# Reading a nanobody interface on a BLUF domain-containing protein

The surface covered by this nanobody centered on a helix and a neighboring loop of its target, a BLUF domain-containing protein from Brevundimonas. The helix offered hydrophobic side chains toward one end and polar and charged ones toward the other, while the loop presented a glycine and a tryptophan.

Target sequence: MSLNLERVLYTSRARGNSDSLMMQVDILATSQRNNARDDLTGALLIHDGRFLQVLEGAAQDLDRLMTRLAGDPRHDEVVVIERKPIPTRGFSGWTMASVRVTPALEETLRATVDGAGAPQQTIERMQDAVLAQAA

Starting nanobody sequence: EVQLVESGGGLVQPGGSLTLSCAASGFTIVRYNMAWYRQAPGKKRELVAGVFGFGYEFYMDSVKGRFTISRDNAKNSVYLQMNSLRAEDTAVYYCAAGVGFLDPADMKYWGQGTLVTVSS

A model of the two together, with the target as the first chain:
């Protein structure tokens, strides 16, 4: 029973040259290392200098994550779209799945950044993408 | 039981080629970064090449253009194609799986290794 399990959906903007493959690798690898340490699961979409990220874990672990995120020089303009309790993990087994951009996900990212997105639908599209990529 | 099992090592002449294979069981590699390390006698284990779960490939400078790492998630396997082999490539080659970067500390699972000897 995971009474304090939560999920956060947030966006941010990369600092520096967001088109750098090495910067994207560094962000993904750092996230995986940190999430493995902190028992977090989730997925990350990187596109056109923007990040869309969903993370799951115990509330206290997510609090520590959000503090680290605020101090991370690799991105800014962090906007938490939704944070709420959840009964089970939607990305169990994934310390950080990398979501490939599709036309539907690109539209979803833009809508989410503009404040027009639907958080549950956004997360479901990311989940579907991870499953399709794993197949 | 989780295992990584390397195969394909052997004795080869300088300039020759070998293909190393690493078969995973007990977990799916799709969620992991996969890497080949090697350890020559008297030396520390060193990263040779890696392929992240998201597809990015890394190669140490001395093997770029000669070695190619690949992963086949459907076969739950990773490979190292080694061409233009040199004597300094002689080592025990290890397959590893982890998350994060490709440092040894990031690796959760290690194979037992396969010996590659490059000699006239």
């Amino acid at each position: 029973m995971s009474l304090n399990l939560e999920r956060v959906l947030y966006t941010s903007r990369a600092r520096g040259n967001s088109d750098s493959l090495m910067m994207q690798v560094d962000i993904l690898a750092t996230s995986q290392r940190n999430n493995a340490r902190d028992d977090l699961t989730g997925a990350l979409l990187i596109h056109d200098g923007r990040f869309l990220q969903v993370l799951e874990g115990a509330a206290q672990d997510l609090d520590r994550l959000m503090t680290r995120l605020a101090g991370d020089p690799r991105h800014d303009e962090v906007v938490v779209i939704e944070r709420k309790p959840i009964p089970t993990r939607g990305f169990s087994g994934w310390t950080m799945a990398s979501v490939r951009v599709t036309p539907a996900l690109e539209e979803t990212l833009r809508a989410t950044v503009d404040g027009a997105g639907a958080p549950q639908q956004t997360i479901e599209r990311m989940q579907d993408a991870v499953l399709a990529q794993a197949a | 039981e989780v295992q990584l099992v390397e195969s394909g090592g052997g004795l080869v002449q300088p300039g020759g080629s070998l293909t190393l294979s690493c078969a995973a069981s007990g977990f799916t590699i799709v969620r992991y970064n996969m890497a080949w390390y090697r350890q020559a006698p008297g030396k520390k284990r060193e990263l040779v090449a890696g392929v992240f779960g998201f597809g990015y490939e890394f190669y140490m400078d001395s093997v770029k253009g000669r070695f190619t790492i690949s992963r086949d998630n459907a076969k739950n396997s990773v490979y190292l194609q080694m061409n233009s082999l040199r004597a300094e490539d002689t080592a025990v080659y290890y397959c590893a799986a982890g998350v994060g970067f490709l440092d040894p500390a990031d690796m959760k699972y290690w194979g037992q290794g396969t010996l590659v000897t490059v000699s006239s």

All structures and binding outcomes described here were computed, and none was measured in an experiment. Residues are numbered sequentially along each chain, without an antibody numbering scheme.

In the starting model, the binder's CDR1 met the loop, with V30 against target W94 and nearby A134, and R31 against target G93 and W94. In CDR2, F52, F54 and Y56 gathered around target V25 on the helix. Binder N33, V99 and G100 surrounded target Q32, while in CDR3, F101 lay along the helix and D103 and D106 formed salt bridges with target R33.

Each mutant was built from and compared with the baseline, meaning the best design up to that point.

## 1. Y56->I

With Y56->I in place, the target was predicted to be engaged about as well as by the baseline. The CDR2 tyrosine had touched target L21, M22 and V25, and isoleucine kept L21 and V25. Binder F54 traded target V25 for L44, I46 and a backbone hydrogen bond to S98, while binder F101 lost target T30. A branched aliphatic side chain seemed adequate for this hydrophobic patch, but the edit was not carried forward.

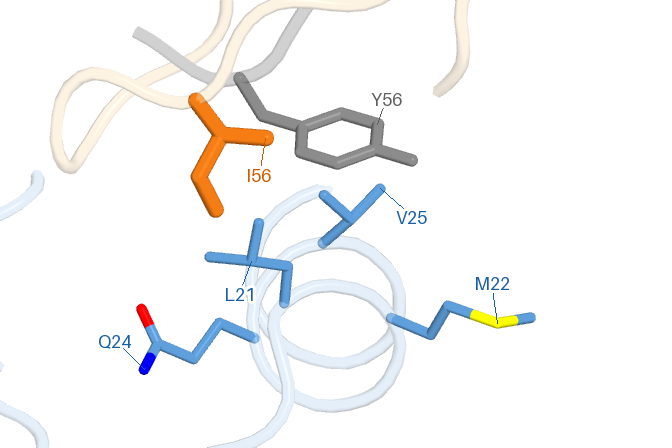
Binder Y56->I beside target L21, M22, Q24 and V25, with the old side chain in gray, the new one in orange and target residues in blue. In every panel, a dashed line is a polar contact in that particular model; the text follows the consensus of the predictions, so the two can differ.

## 2. G100->A

The next mutant carried G100->A, and the predicted call was a large reduction in binding. In CDR3, the glycine's backbone had formed a hydrogen bond to target Q32. With alanine, the binder could not be placed reliably. Glycine fits tight spaces and allows backbone angles that other residues disfavor, so even a methyl group may have crowded the helix or distorted CDR3. The baseline stood.

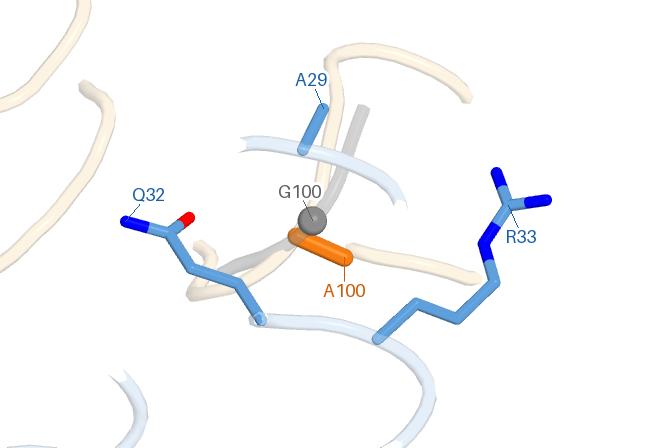
Binder G100->A, laid onto the earlier design's pose, near target A29, Q32 and R33.

## 3. R31->K and F101->L

The binder was altered by R31->K and F101->L, and its modeled grip was greatly loosened. R31 had rested on target G93 and W94, and F101 had spanned target D26, A29, T30 and R33. No dependable binding arrangement emerged. Lysine keeps the charge but lacks arginine's flat guanidinium group, and leucine stays hydrophobic but lacks a broad ring. Either loss could have mattered, and both edits were dropped.

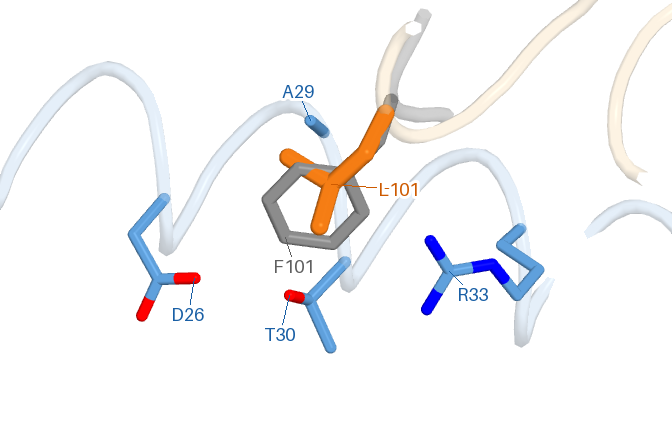
Binder F101->L beside target D26, A29, T30 and R33.

## 4. F54->L and G100->V

The expected effect of F54->L with G100->V on affinity was strongly detrimental. F54 had covered target V25 and L28, and G100 had bonded to target Q32, but the mutant's position was too uncertain to assign contacts. Since alanine had already fared badly at position 100, the bulkier valine was a plausible cause, although the leucine's share could not be separated. Neither was kept.

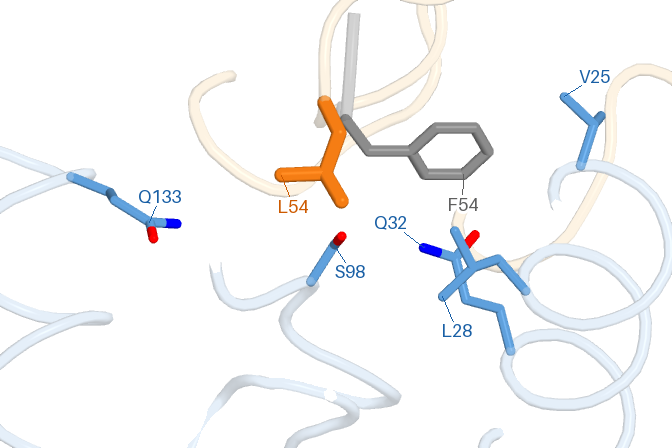
Binder F54->L, superimposed on the earlier design's pose, with target V25, L28, Q32, S98 and Q133.

## 5. F54->M

With F54->M in place, predicted engagement was far worse than the baseline's. The ring's contacts with target V25 and L28 gave way to a complex with no well-defined geometry. Methionine is hydrophobic but slender and flexible, so this single edit suggested that the site needed the size or rigidity of a ring. F54 stayed.

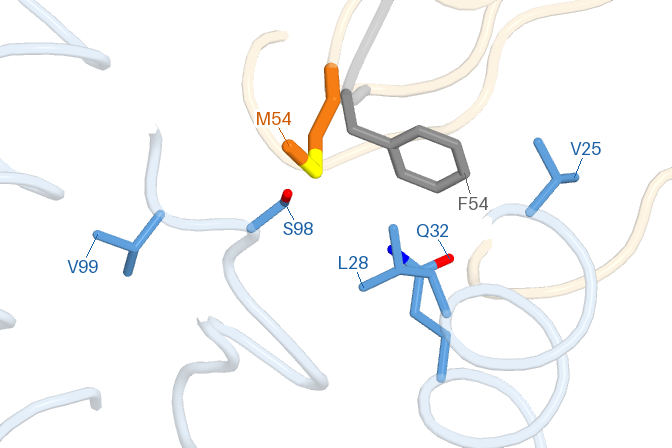
Binder F54->M, laid onto the earlier design's pose, among target V25, L28, Q32, S98 and V99.

## 6. Y56->I and F58->L

For Y56->I together with F58->L, the predicted call was enhanced binding. In CDR2, F58 had made no steady contact, whereas L58 reached target V25. I56 retained target L21 and V25 and exchanged M22 for Q24. Binder F54 again left target V25 for L44, I46 and a backbone hydrogen bond to S98.

Mutant 1 served as a control, because Y56->I alone had produced the same F54 rearrangement without a gain. The benefit therefore pointed to F58->L, at least alongside I56, perhaps because the smaller leucine could settle against the target's valine. This double mutant became the baseline.

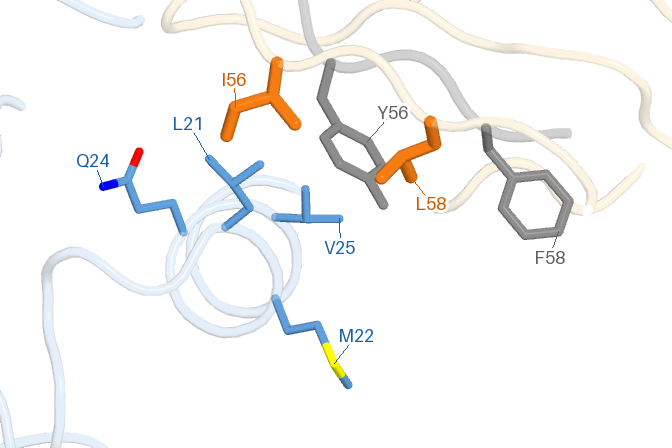
Binder Y56->I and F58->L with target L21, M22, Q24 and V25.

## 7. R31->H

Altering the binder by R31->H tightened its predicted grip. Like arginine, histidine lay against target G93 and W94, and it added a hydrogen bond to the G93 backbone. Meanwhile, binder F54 returned to target V25 and gave up L44, I46 and S98. A compact ring may have suited the surface beside the tryptophan better than a long, charged chain, with possible help from the new bond. H31 joined the baseline.

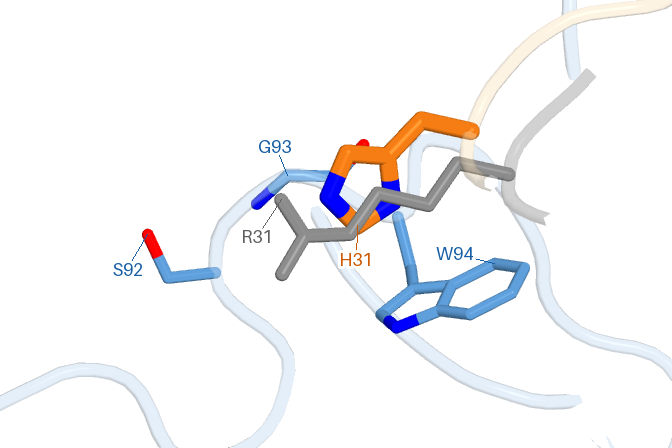
Binder R31->H next to target S92, G93 and W94.

## 8. H31->N and V99->L

The computed effect of H31->N with V99->L on affinity was highly detrimental. Asparagine preserved the hydrogen bond to the target G93 backbone and the contact with W94, but no longer nestled against G93. In CDR3, L99 kept target Q32 and added T95, while binder F101 lost target T30.

Losing the ring at 31 or adding bulk at 99 could have been responsible. In either case, a preserved hydrogen bond and a new contact were not enough, and the pair was set aside.

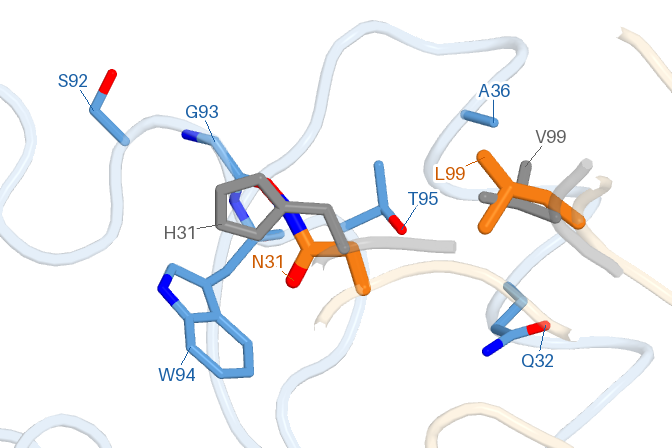
Binder H31->N and V99->L with target Q32, A36, S92, G93, W94 and T95.

## 9. F52->P

With F52->P, the target was predicted to be held far less well than by the baseline. F52 had leaned on target V25, and the mutant found no convincing placement. Proline removes the aromatic ring, restricts the backbone and lacks an amide hydrogen, so it may have disturbed the shape of CDR2 as well as the contact. The edit was discarded.

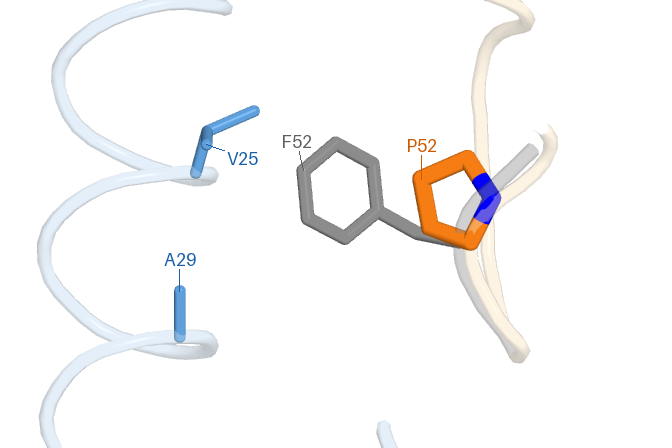
Binder F52->P, overlaid on the earlier design's pose, near target V25 and A29.

## 10. F52->Y and F101->S

This mutant combined F52->Y and F101->S, and the prediction was sharply reduced binding. The original rings had met target V25 and the helix face from D26 to R33, respectively, but where their replacements sat was unresolved. Tyrosine brought a hydroxyl toward a hydrophobic patch, while serine removed most of a large side chain. The outcome could not distinguish these explanations, and both phenylalanines remained.

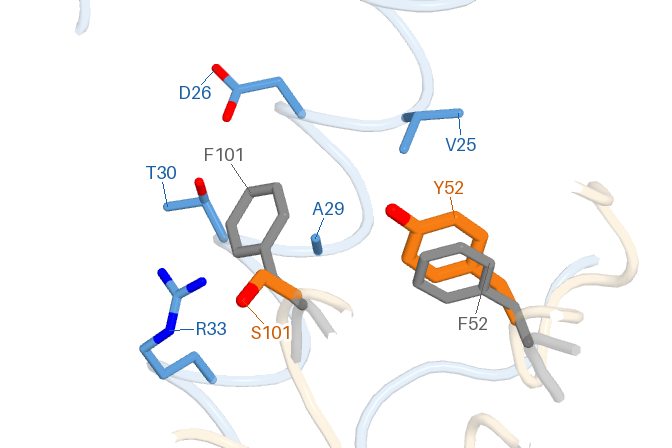
Binder F101->S and F52->Y with target V25, D26, A29, T30 and R33.

## 11. H31->F and P104->E

The binder was changed by H31->F and P104->E, and its modeled grip tightened. Phenylalanine stayed against target G93 and W94 without histidine's hydrogen bond, so that bond appeared dispensable. Position 104 in CDR3 had no steady target contact as either proline or glutamate.

A ring at 31 fitted the earlier pattern, but E104 might have helped through loop flexibility or charge. The contacts did not explain the gain, and both edits entered the baseline.

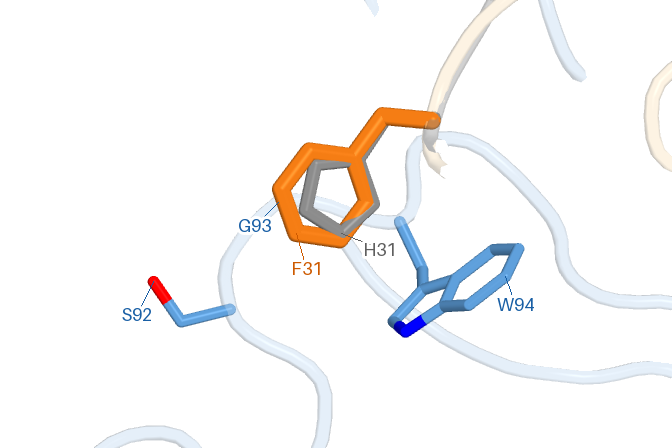
Binder H31->F beside target S92, G93 and W94.

## 12. V30->Y and I56->W

For V30->Y with I56->W, the expected effect on affinity was a large loss. Tyrosine gave up valine's contact with target W94, kept A134, touched Q133, and formed hydrogen bonds to Q133 and the S98 backbone. W56 met target L21 and V25, as isoleucine had.

The binder also shifted, with F31 leaving target G93 and gaining A97 and V130, and F54 exchanging target V25 for I46. One or both larger side chains probably pushed it out of a better fit, for which the new contacts did not compensate. The baseline was unchanged.

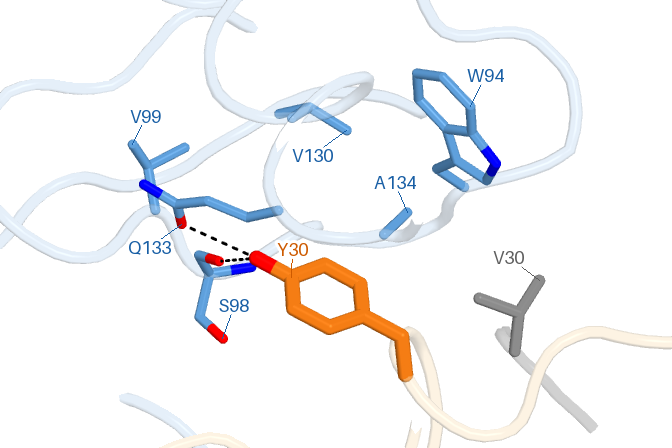
Binder V30->Y among target W94, S98, V99, V130, Q133 and A134.

## 13. F31->N and G100->L

With F31->N and G100->L in place, computed engagement fell far below the baseline's. F31 had covered target G93 and W94, and G100 had bonded to target Q32, but the mutant yielded no trustworthy complex. Leucine likely posed the same problem as alanine at 100, although losing the ring at 31 may have contributed. Neither edit was retained.

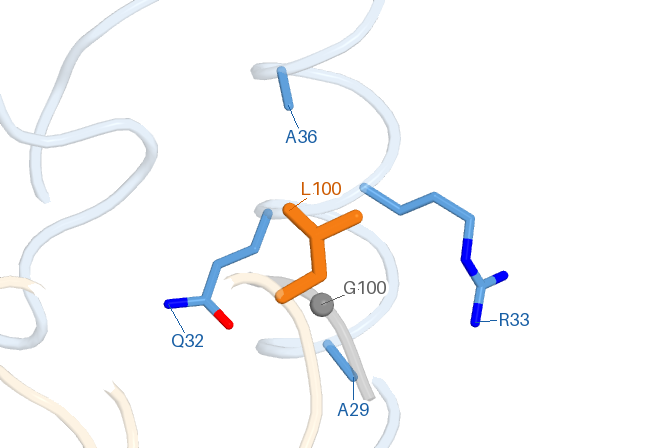
Binder G100->L near target A29, Q32, R33 and A36.

## 14. V30->Y and F101->Q

The predicted call for V30->Y with F101->Q was much weaker binding. V30 had touched target W94 and A134, and F101 had lain across the helix, whereas the mutant's orientation remained uncertain. Tyrosine may have been too bulky, or polar glutamine a poor substitute for a ring. Neither edit was tested alone, and both were left behind.

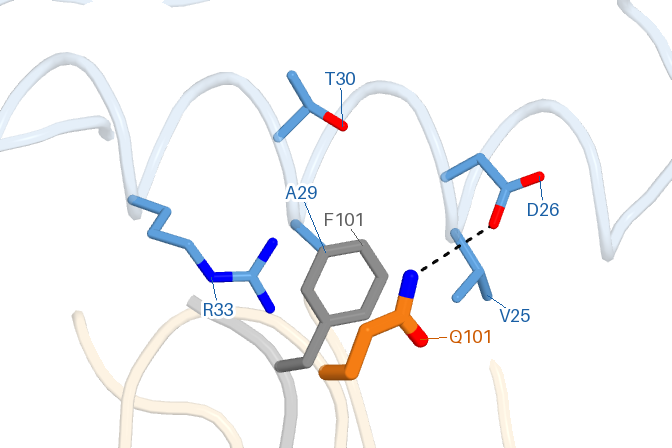
Binder F101->Q with target V25, D26, A29, T30 and R33.

## 15. V30->S

The binder was altered by V30->S, and its predicted grip loosened. Valine had sat against target W94 and A134, which serine only grazed. The smaller, polar side chain probably left this hydrophobic spot underfilled, so the baseline kept V30.

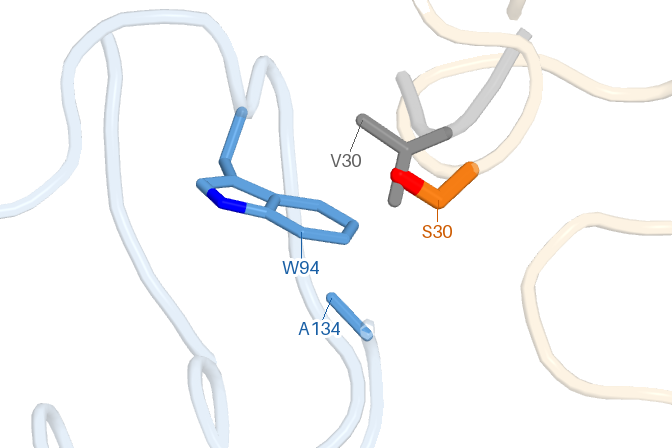
Binder V30->S beside target W94 and A134.

## The best design and what the predictions favor

Mutant 11 ranked best overall. It carried R31->F, Y56->I, F58->L and P104->E relative to the start and was predicted to bind far better than that design, with a confidently modeled interface.

Final sequence: EVQLVESGGGLVQPGGSLTLSCAASGFTIVFYNMAWYRQAPGKKRELVAGVFGFGIELYMDSVKGRFTISRDNAKNSVYLQMNSLRAEDTAVYYCAAGVGFLDEADMKYWGQGTLVTVSS

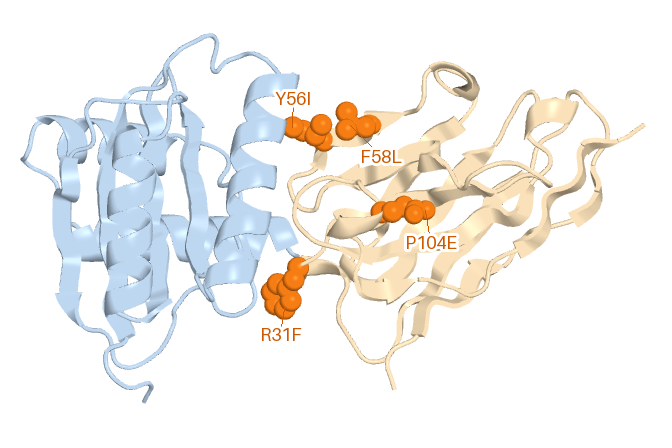
The whole final complex, with the target in pale blue, the binder in pale orange and side chains that differ from the start as orange spheres.

At the hydrophobic end of the target helix, around L21, V25 and L28, the predictions favored binder F52 and F54 supported by aliphatic I56 and L58. Tyrosine served about as well as isoleucine at 56 in the starting design. Against target G93 and W94, they favored a flat ring at binder position 31, next to a modest hydrophobic residue such as valine at 30.

Around target Q32, the favored arrangement combined binder V99 with hydrogen bonds from binder N33 and the G100 backbone. Binder F101 covered the adjoining helix face, and acidic D103 and D106 paired with target R33. Binder N33, D103 and D106 were never varied, and V99 and F101 changed only alongside other edits, so their requirements were less certain.

The predictions argued most directly against any side chain at binder position 100, proline at 52, methionine at 54 and serine at 30. Paired edits also cautioned against removing the ring at 101 or enlarging 30 and 56 together. Overall, they favored a close fit of rings and hydrophobic side chains over extra hydrogen bonds gained by displacing the binder.